# Editing a nanobody against a KEOPS Pcc1-like subunit

Our target is the KEOPS complex Pcc1-like subunit from Halobacteria.

Target sequence: MNRQTATVVATLTVRVPLGASGSLVDGAARVVDRTGAVARLEELTVRTVAPGLNDTTVDCRVRFEPADDASDERVRARLEDGVGVLAVEAVDSVEGDPPVVDTDPVRTG

Starting nanobody, numbered sequentially along its chain: QLQLVESGGGLVQAGGSMRLSCAASRNIGSNPMGWHRQAPGKQRELVAKIVDDSAVYADSVKGRFTISRDNTKNTVYLQMNSLKVEDTAVYYCAAESLSGIKTYWGQGTQVTVSS

Co-folded model of the target and the binder:
């Protein structure tokens, strides 16, 4: 059986400090990536931004490989516990393709 | 291109210790880095990762494994103590790119824990 690694799609609001390295996308990705919910971040799309004095609030949609096989409710809790995570609006587990190691560039990407 | 080279794997008795190293081909700065593993017939799973000053561990390894980083050598380490037969797997180093969302993987190193 060709069992696929689980994938989570979530929408959440994060705080990106002024002066964070890289782009705003890089800063938001780092906030999400450091949570206990995320094994590996796959995509982040910025939906809206709200600039502030010391930071920018970023509403984004993320796609990631979860750290374990936790329920959506537990994944939400882990995201909500993340430093810089202001709110989690939605969490949905979906099936993804099997993971591919970068040392094997065959068509599975 | 970022290349990652793992070393330190091999055969060890249950209860023993082993240290894995992953050297990056260039300065990795504060790039998120980590270790994943894949046992035969199982999905690859997170073992540990380090993002800035934070470390995240899989529940199955908490208290036994420690991830650390030496920026002067562009190297991340995984210290594995109290090894169990269930820890047997190919261990892969991973790094995440700052300029986009991309994961770079090492070739993997075999860790075999015998009882």
């Amino acid at each position: 059986m060709n069992r696929q690694t689980a994938t989570v799609v979530a929408t959440l609001t994060v705080r990106v400090p002024l002066g964070a390295s890289g782009s705003l996308v890089d800063g938001a990705a780092r906030v999400v990536d450091r949570t206990g919910a995320v094994a590996r971040l796959e995509e982040l799309t910025v939906r809206t931004v709200a600039p502030g004095l010391n930071d920018t609030t970023v509403d984004c949609r993320v796609r990631f490989e979860p750290a374990d096989d936790a329920s959506d409710e537990r994944v939400r809790a882990r995201l909500e516990d993340g430093v810089g995570v202001l709110a989690v609006e939605a969490v949905d587990s979906v099936e993804g393709d099997p993971p591919v190691v970068d040392t094997d560039p065959v068509r599975t990407g | 291109q970022l290349q990652l080279v793992e070393s330190g794997g091999g055969l060890v008795q249950a209860g023993g210790s082993m240290r894995l190293s992953c050297a990056a081909s260039r300065n990795i700065g504060s790039n998120p880095m980590g270790w994943h593993r894949q046992a035969p017939g199982k999905q690859r799973e997170l073992v540990a990762k380090i993002v800035d000053d934070s470390a995240v561990y899989a529940d199955s390894v908490k208290g036994r494994f420690t991830i650390s980083r030496d920026n002067t050598k562009n190297t991340v380490y995984l210290q594995m103590n109290s090894l169990k037969v269930e820890d047997t797997a190919v261990y892969y180093c991973a790094a995440e790119s700052l300029s986009g969302i991309k994961t770079y993987w090492g070739q993997g190193t075999q860790v075999t824990v015998s009882s």

Every structure and every change in binding here is a computer prediction, with nothing measured at the bench.

## Asp52→Gln + Ile101→Asp

We begin with Asp52→Gln + Ile101→Asp, and the result is a far poorer predicted binder. In the starting nanobody, Asp52 in CDR2 forms salt bridges with Arg30 and Arg34 on a target helix, while Ile101 in CDR3 lies along the target's strand from Leu41 to Leu44. The variant cannot be placed reliably. An aspartate beside the target's Glu42 and Glu43 plausibly brings repulsion, but this step cannot separate the edits.

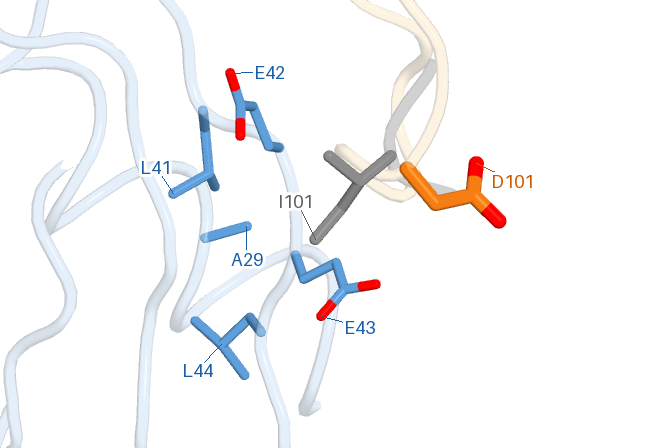
Ile101→Asp laid onto the earlier pose, with the old side chain gray, the new one orange, and target residues Ala29 and Leu41 to Leu44 blue. Dashes in these pictures mark polar contacts in a single prediction; a bond that most other predictions lack is treated as absent in the text.

## Val56→His

With Val56→His in CDR2, predicted binding is essentially unchanged. The valine only grazes the target from Arg34 to Gly36. Histidine hydrogen-bonds to the Arg34 backbone and rests against Gly36, but the pose shifts: the binder's Val51 leaves target Asp33, and its Asp52 loses the bridge to Arg34. Gains and losses may cancel, and we keep the starting design.

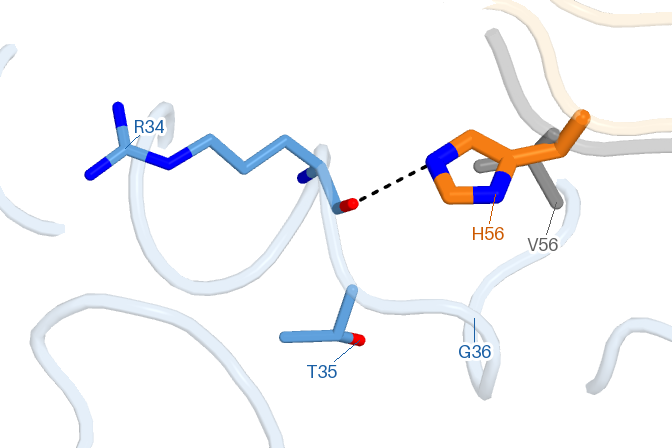
Val56→His beside target Arg34, Thr35 and Gly36.

## Asn31→Glu + Glu96→Gln

Asn31→Glu + Glu96→Gln is predicted to boost binding. Glu96 in CDR3 holds a negative charge near the target's Asp33. Glutamine keeps roughly the same shape, drops the charge and hydrogen-bonds to the backbone of target Leu41. In CDR1, Asn31 has no stable contact, and Glu31 just brushes target Arg30.

As the pose shifts, the binder's Leu98 settles against target Ala29 and Arg30, while its Trp105 leaves target Arg40. Relief of repulsion is an attractive explanation, though neither edit is tested alone. Both go into the best design so far.

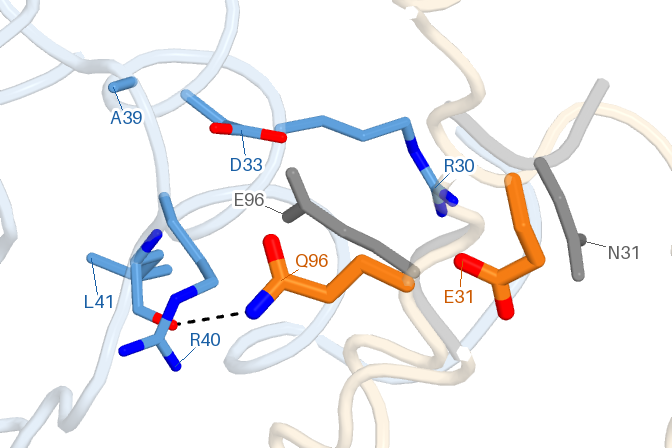
Asn31→Glu + Glu96→Gln with target Arg30, Asp33 and Ala39 to Leu41.

## Val56→His + Thr103→Tyr

On that background, the predicted effect of Val56→His + Thr103→Tyr is negative. Histidine keeps the valine's contact with target Gly36 and again bonds to the Arg34 backbone. In CDR3, tyrosine leans on target Arg40, as threonine does. The pose moves, however, and although the binder's Pro32 reaches target Asp33, its framework Asp59 loses salt bridges to target Arg74 and Arg78. Those losses may contribute, and we keep neither edit.

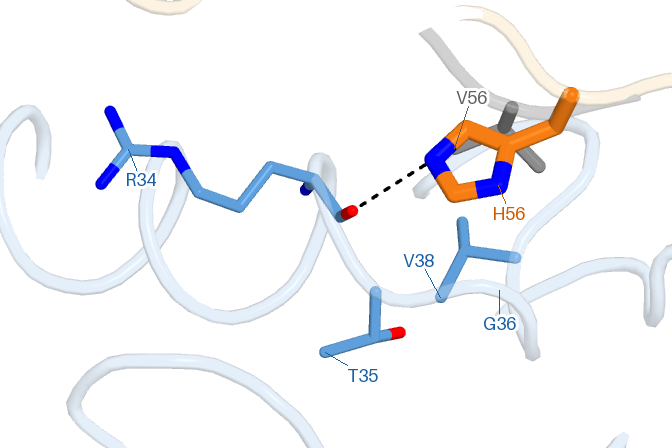
Val56→His with target Arg34, Thr35, Gly36 and Val38.

## Ile101→Leu

For Ile101→Leu, the predicted effect is about neutral. Leucine still lies against the target's Leu41, Glu42 and Glu43, though it no longer reaches Leu44. This stretch of strand seems to accept either branched hydrocarbon. The best design so far retains isoleucine.

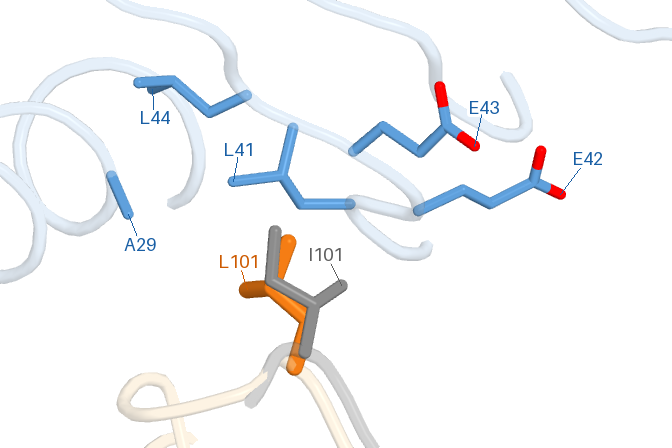
Ile101→Leu with target Ala29 and Leu41 to Leu44.

## Lys49→Ile + Leu98→Phe

Lys49→Ile + Leu98→Phe is predicted to diminish binding sharply. Lys49 in CDR2 forms a salt bridge with target Asp33 and hydrogen-bonds to the backbones of Asp33 and Val38, while the binder's Leu98 covers target Ala29 and Arg30. No dependable pose emerges for the variant. Isoleucine cannot supply any of the lysine's polar interactions, which makes it a suspect, but the bulkier phenylalanine may share the blame.

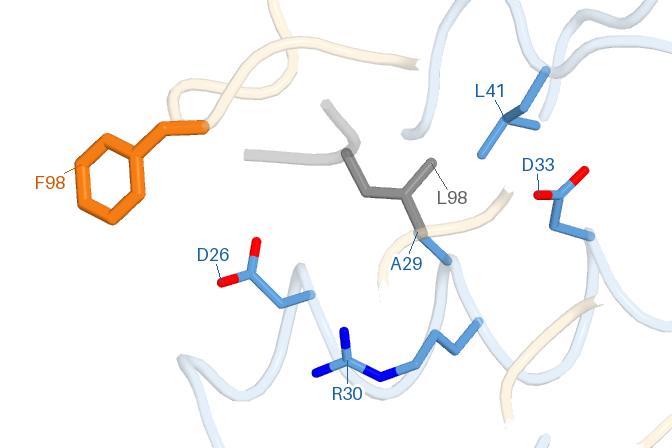
Leu98→Phe laid onto the earlier pose, with target Asp26, Ala29, Arg30, Asp33 and Leu41.

## Thr103→Tyr

Thr103→Tyr by itself gives a much poorer predicted binder. Threonine sits against target Arg40, and with tyrosine the nanobody finds no convincing placement. We can infer that a large ring fits badly here. This edit could also account for the earlier setback alongside Val56→His, although the contacts do not tell us why that pair suffers less.

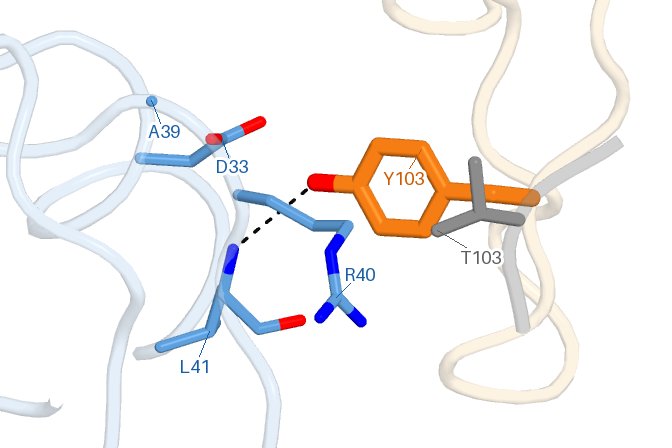
Thr103→Tyr with target Asp33, Ala39, Arg40 and Leu41.

## Gly100→Ser + Ile101→Leu

Now we take Gly100→Ser + Ile101→Leu, neighbours in CDR3, and the predicted effect is positive. Neither glycine nor serine makes a lasting target contact, and leucine touches target Leu41 and Glu43, less of the strand than isoleucine covers. Elsewhere, the binder's Glu31 gains a salt bridge to target Arg30 and its Leu98 reaches target Asp33, while its Asp59 loses the bridge to target Arg74.

Since leucine alone makes little difference, the comparison points to serine, by itself or together with leucine. It may restrain the loop, but no direct contact explains its effect. We carry both edits forward.

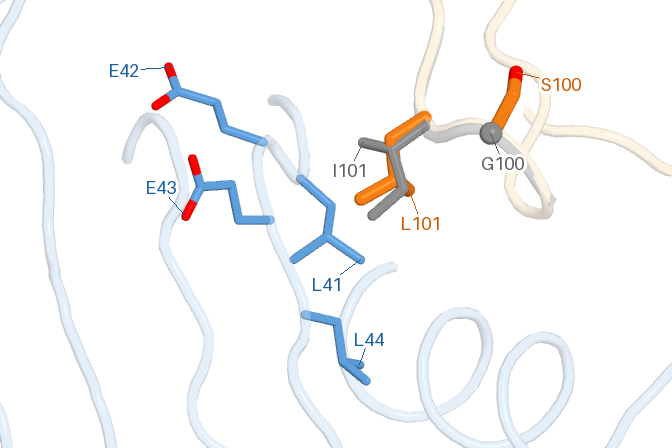
Gly100→Ser + Ile101→Leu beside target Leu41 to Leu44.

## Asp52→Tyr + Leu98→Arg

The design with Asp52→Tyr + Leu98→Arg is a poorer predicted binder. Tyrosine stays against target Arg30 but gives up the aspartate's bridges to Arg30 and Arg34. Where Leu98 spreads over the target's Ala29, Arg30 and Asp33, arginine only skims Asp26. The pose shifts, adding some framework contacts and breaking the salt bridge from the binder's Glu31. Uncovering the helix is a plausible cost, though the edits are not separated, and both are dropped.

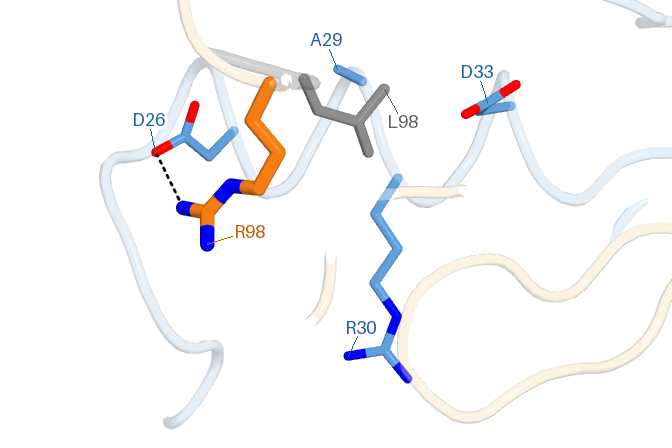
Leu98→Arg with target Asp26, Ala29, Arg30 and Asp33.

## Thr103→Trp

Thr103→Trp has a strongly negative predicted effect. In the best design so far, Thr103 both touches target Arg40 and hydrogen-bonds to it. Tryptophan keeps the touch and loses the bond. Salt bridges also disappear between binder Glu31 and target Arg30, and between binder Arg44 and target Glu65. Taken with tyrosine, this suggests that aromatic bulk here disturbs the wider interface.

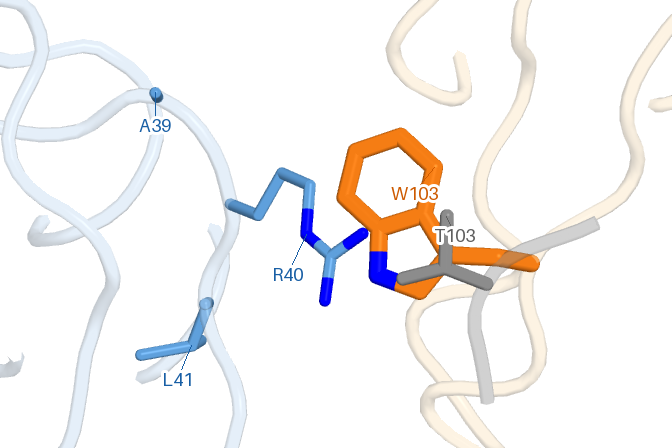
Thr103→Trp with target Ala39, Arg40 and Leu41.

## Gln96→Phe + Leu101→Tyr

Next comes Gln96→Phe + Leu101→Tyr, which is predicted to diminish binding greatly. Both original residues meet the target's strand, Gln96 through its hydrogen bond to the Leu41 backbone and Leu101 through contact with Leu41 and Glu43. The variant's placement is too uncertain to read. Phenylalanine cannot make that bond, and the rings may crowd the strand, but we cannot say which edit matters more.

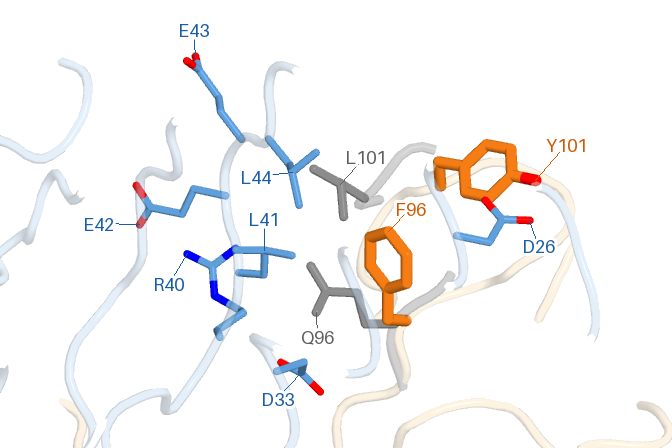
Gln96→Phe + Leu101→Tyr laid onto the earlier pose, with target Asp26, Asp33 and Arg40 to Leu44.

## Leu98→Gln + Thr103→Lys

Leu98→Gln + Thr103→Lys yields a far poorer predicted binder. With no trustworthy pose, we reason from the old contacts. Glutamine puts a polar amide where leucine covers the target's helix, and lysine puts a positive charge where threonine bonds to the target's positive Arg40. Either could be costly.

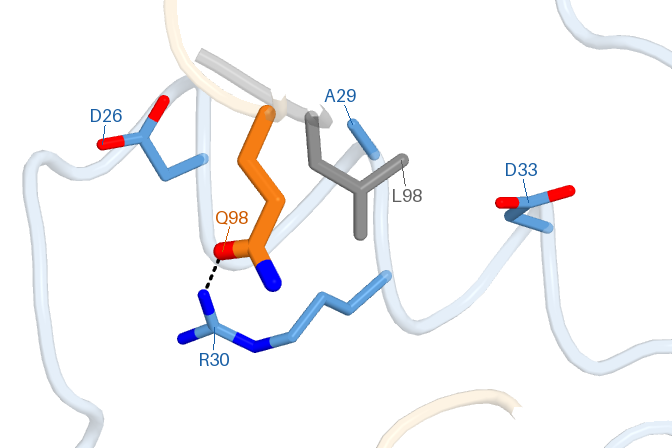
Leu98→Gln with target Asp26, Ala29, Arg30 and Asp33.

## Leu98→Trp

In this step we make Leu98→Trp, and the predicted effect is negative. Tryptophan retains the leucine's contacts with target Ala29, Arg30 and Asp33 and extends to Asp26. The binder's Trp105 also regains target Arg40, but its Glu31 loses the bridge to Arg30. Perhaps the large ring disturbs the arrangement around that arginine. Touching more of the target is not enough, and leucine stays.

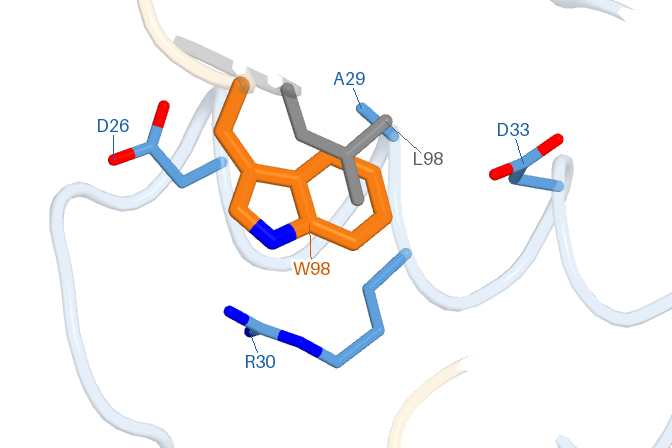
Leu98→Trp with target Asp26, Ala29, Arg30 and Asp33.

## Ser30→Gln + Gln96→Trp

Ser30→Gln + Gln96→Trp is predicted to diminish binding by a wide margin. The binder's position 30, in CDR1, hydrogen-bonds through its backbone to target Arg30 with either side chain. At position 96, tryptophan rests on target Leu41 without the glutamine's bond to its backbone. The binder's Val51 gains target Arg30, while its Leu46 loses target Ala67. The missing hydrogen bond is a likely cause, though this pair does not isolate it.

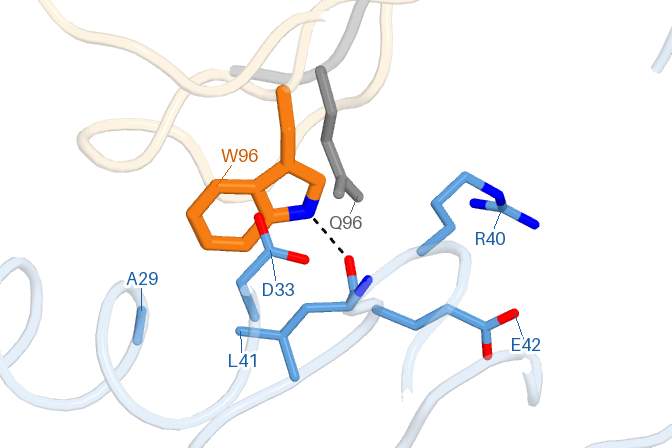
Gln96→Trp with target Ala29, Asp33 and Arg40 to Glu42.

## Asp52→Gln

Asp52→Gln on its own makes a better predicted binder. Glutamine stays against target Arg30 while surrendering the salt bridges to Arg30 and Arg34. The pose shifts, and the binder's His36 meets target Ala39, its Val56 meets target Arg34, and its Leu46 forms a backbone-to-backbone hydrogen bond with target Ala67. Its Asp59 also moves away from the like charge of target Asp68.

That new seating apparently outweighs the losses, which include the binder's Glu31 salt bridge and the bond from its Gln43 to target Gln4. We keep the edit. It also casts suspicion on Ile101→Asp in our first step, although the background differs.

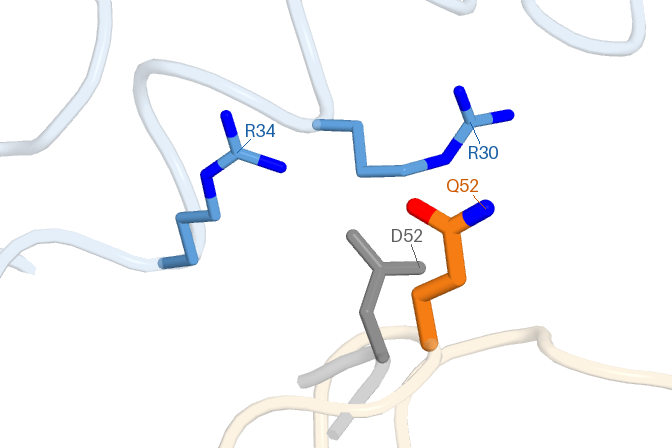
Asp52→Gln with target Arg30 and Arg34.

## Val51→Gly + Leu101→Gly

For Val51→Gly + Leu101→Gly, the predicted effect is heavily negative. Val51 in CDR2 lies across the target's Arg30, Asp33 and Arg34, and glycine holds none of them. Leu101 covers target Leu41 to Glu43, whereas glycine scarcely reaches Leu41 and Glu42. The pose shifts, and the bond between binder Leu46 and target Ala67 breaks. Lost packing and looser loops could both contribute, and neither edit is kept.

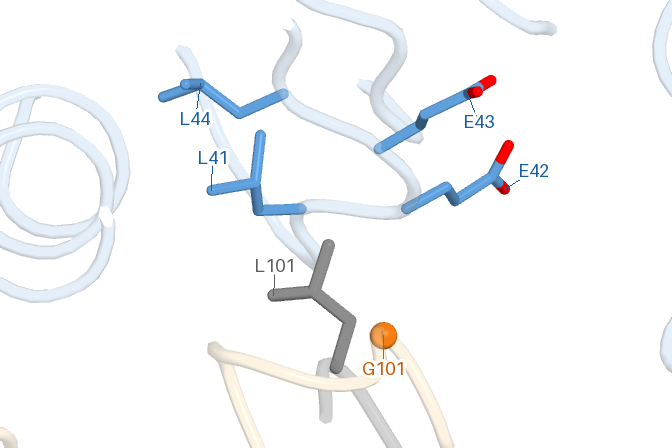
Leu101→Gly beside target Leu41 to Leu44.

## Asn31→Glu + Asp52→Gln + Glu96→Gln + Gly100→Ser + Ile101→Leu

These edits together give the overall best design. It is a far better predicted binder than the start, with a moderately confident modelled interface.

Final sequence: QLQLVESGGGLVQAGGSMRLSCAASRNIGSEPMGWHRQAPGKQRELVAKIVQDSAVYADSVKGRFTISRDNTKNTVYLQMNSLKVEDTAVYYCAAQSLSSLKTYWGQGTQVTVSS

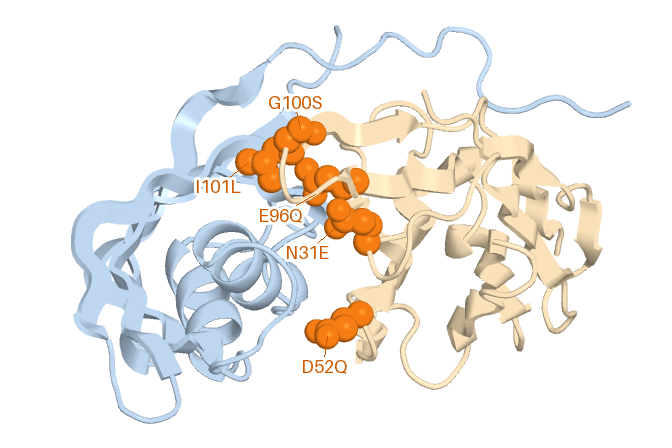
The whole final complex, with the target pale blue, the binder pale orange and the side chains that differ from the start as orange spheres.

So what does this target want? Along its helix, the predictions favor medium-sized hydrophobic side chains, the binder's Val51 and Leu98, with Lys49 paired to target Asp33. They prefer neutral glutamine to aspartate at binder position 52, despite the arginines nearby.

Along the target's strand, they favor an uncharged hydrogen-bonding residue at binder position 96, leucine or isoleucine at 101, and a small polar threonine at 103 facing target Arg40. Serine is preferred to glycine at 100, at least beside Leu101. The framework also carries part of the modelled interface, though no step tests it: the binder's His36, Leu46 and Trp105 provide packing, and its Arg44 and Asp59 pair with target Glu65 and Arg78.

The clearest things to avoid are large aromatics at binder position 103 and tryptophan at 98. On the weaker evidence of paired edits, the predictions also discourage rings at 96, polar residues at 98, lysine at 103, aspartate, tyrosine or glycine at 101, and giving up Lys49 or Val51. Overall, they favor modest side chains that let the nanobody sit against helix and strand together.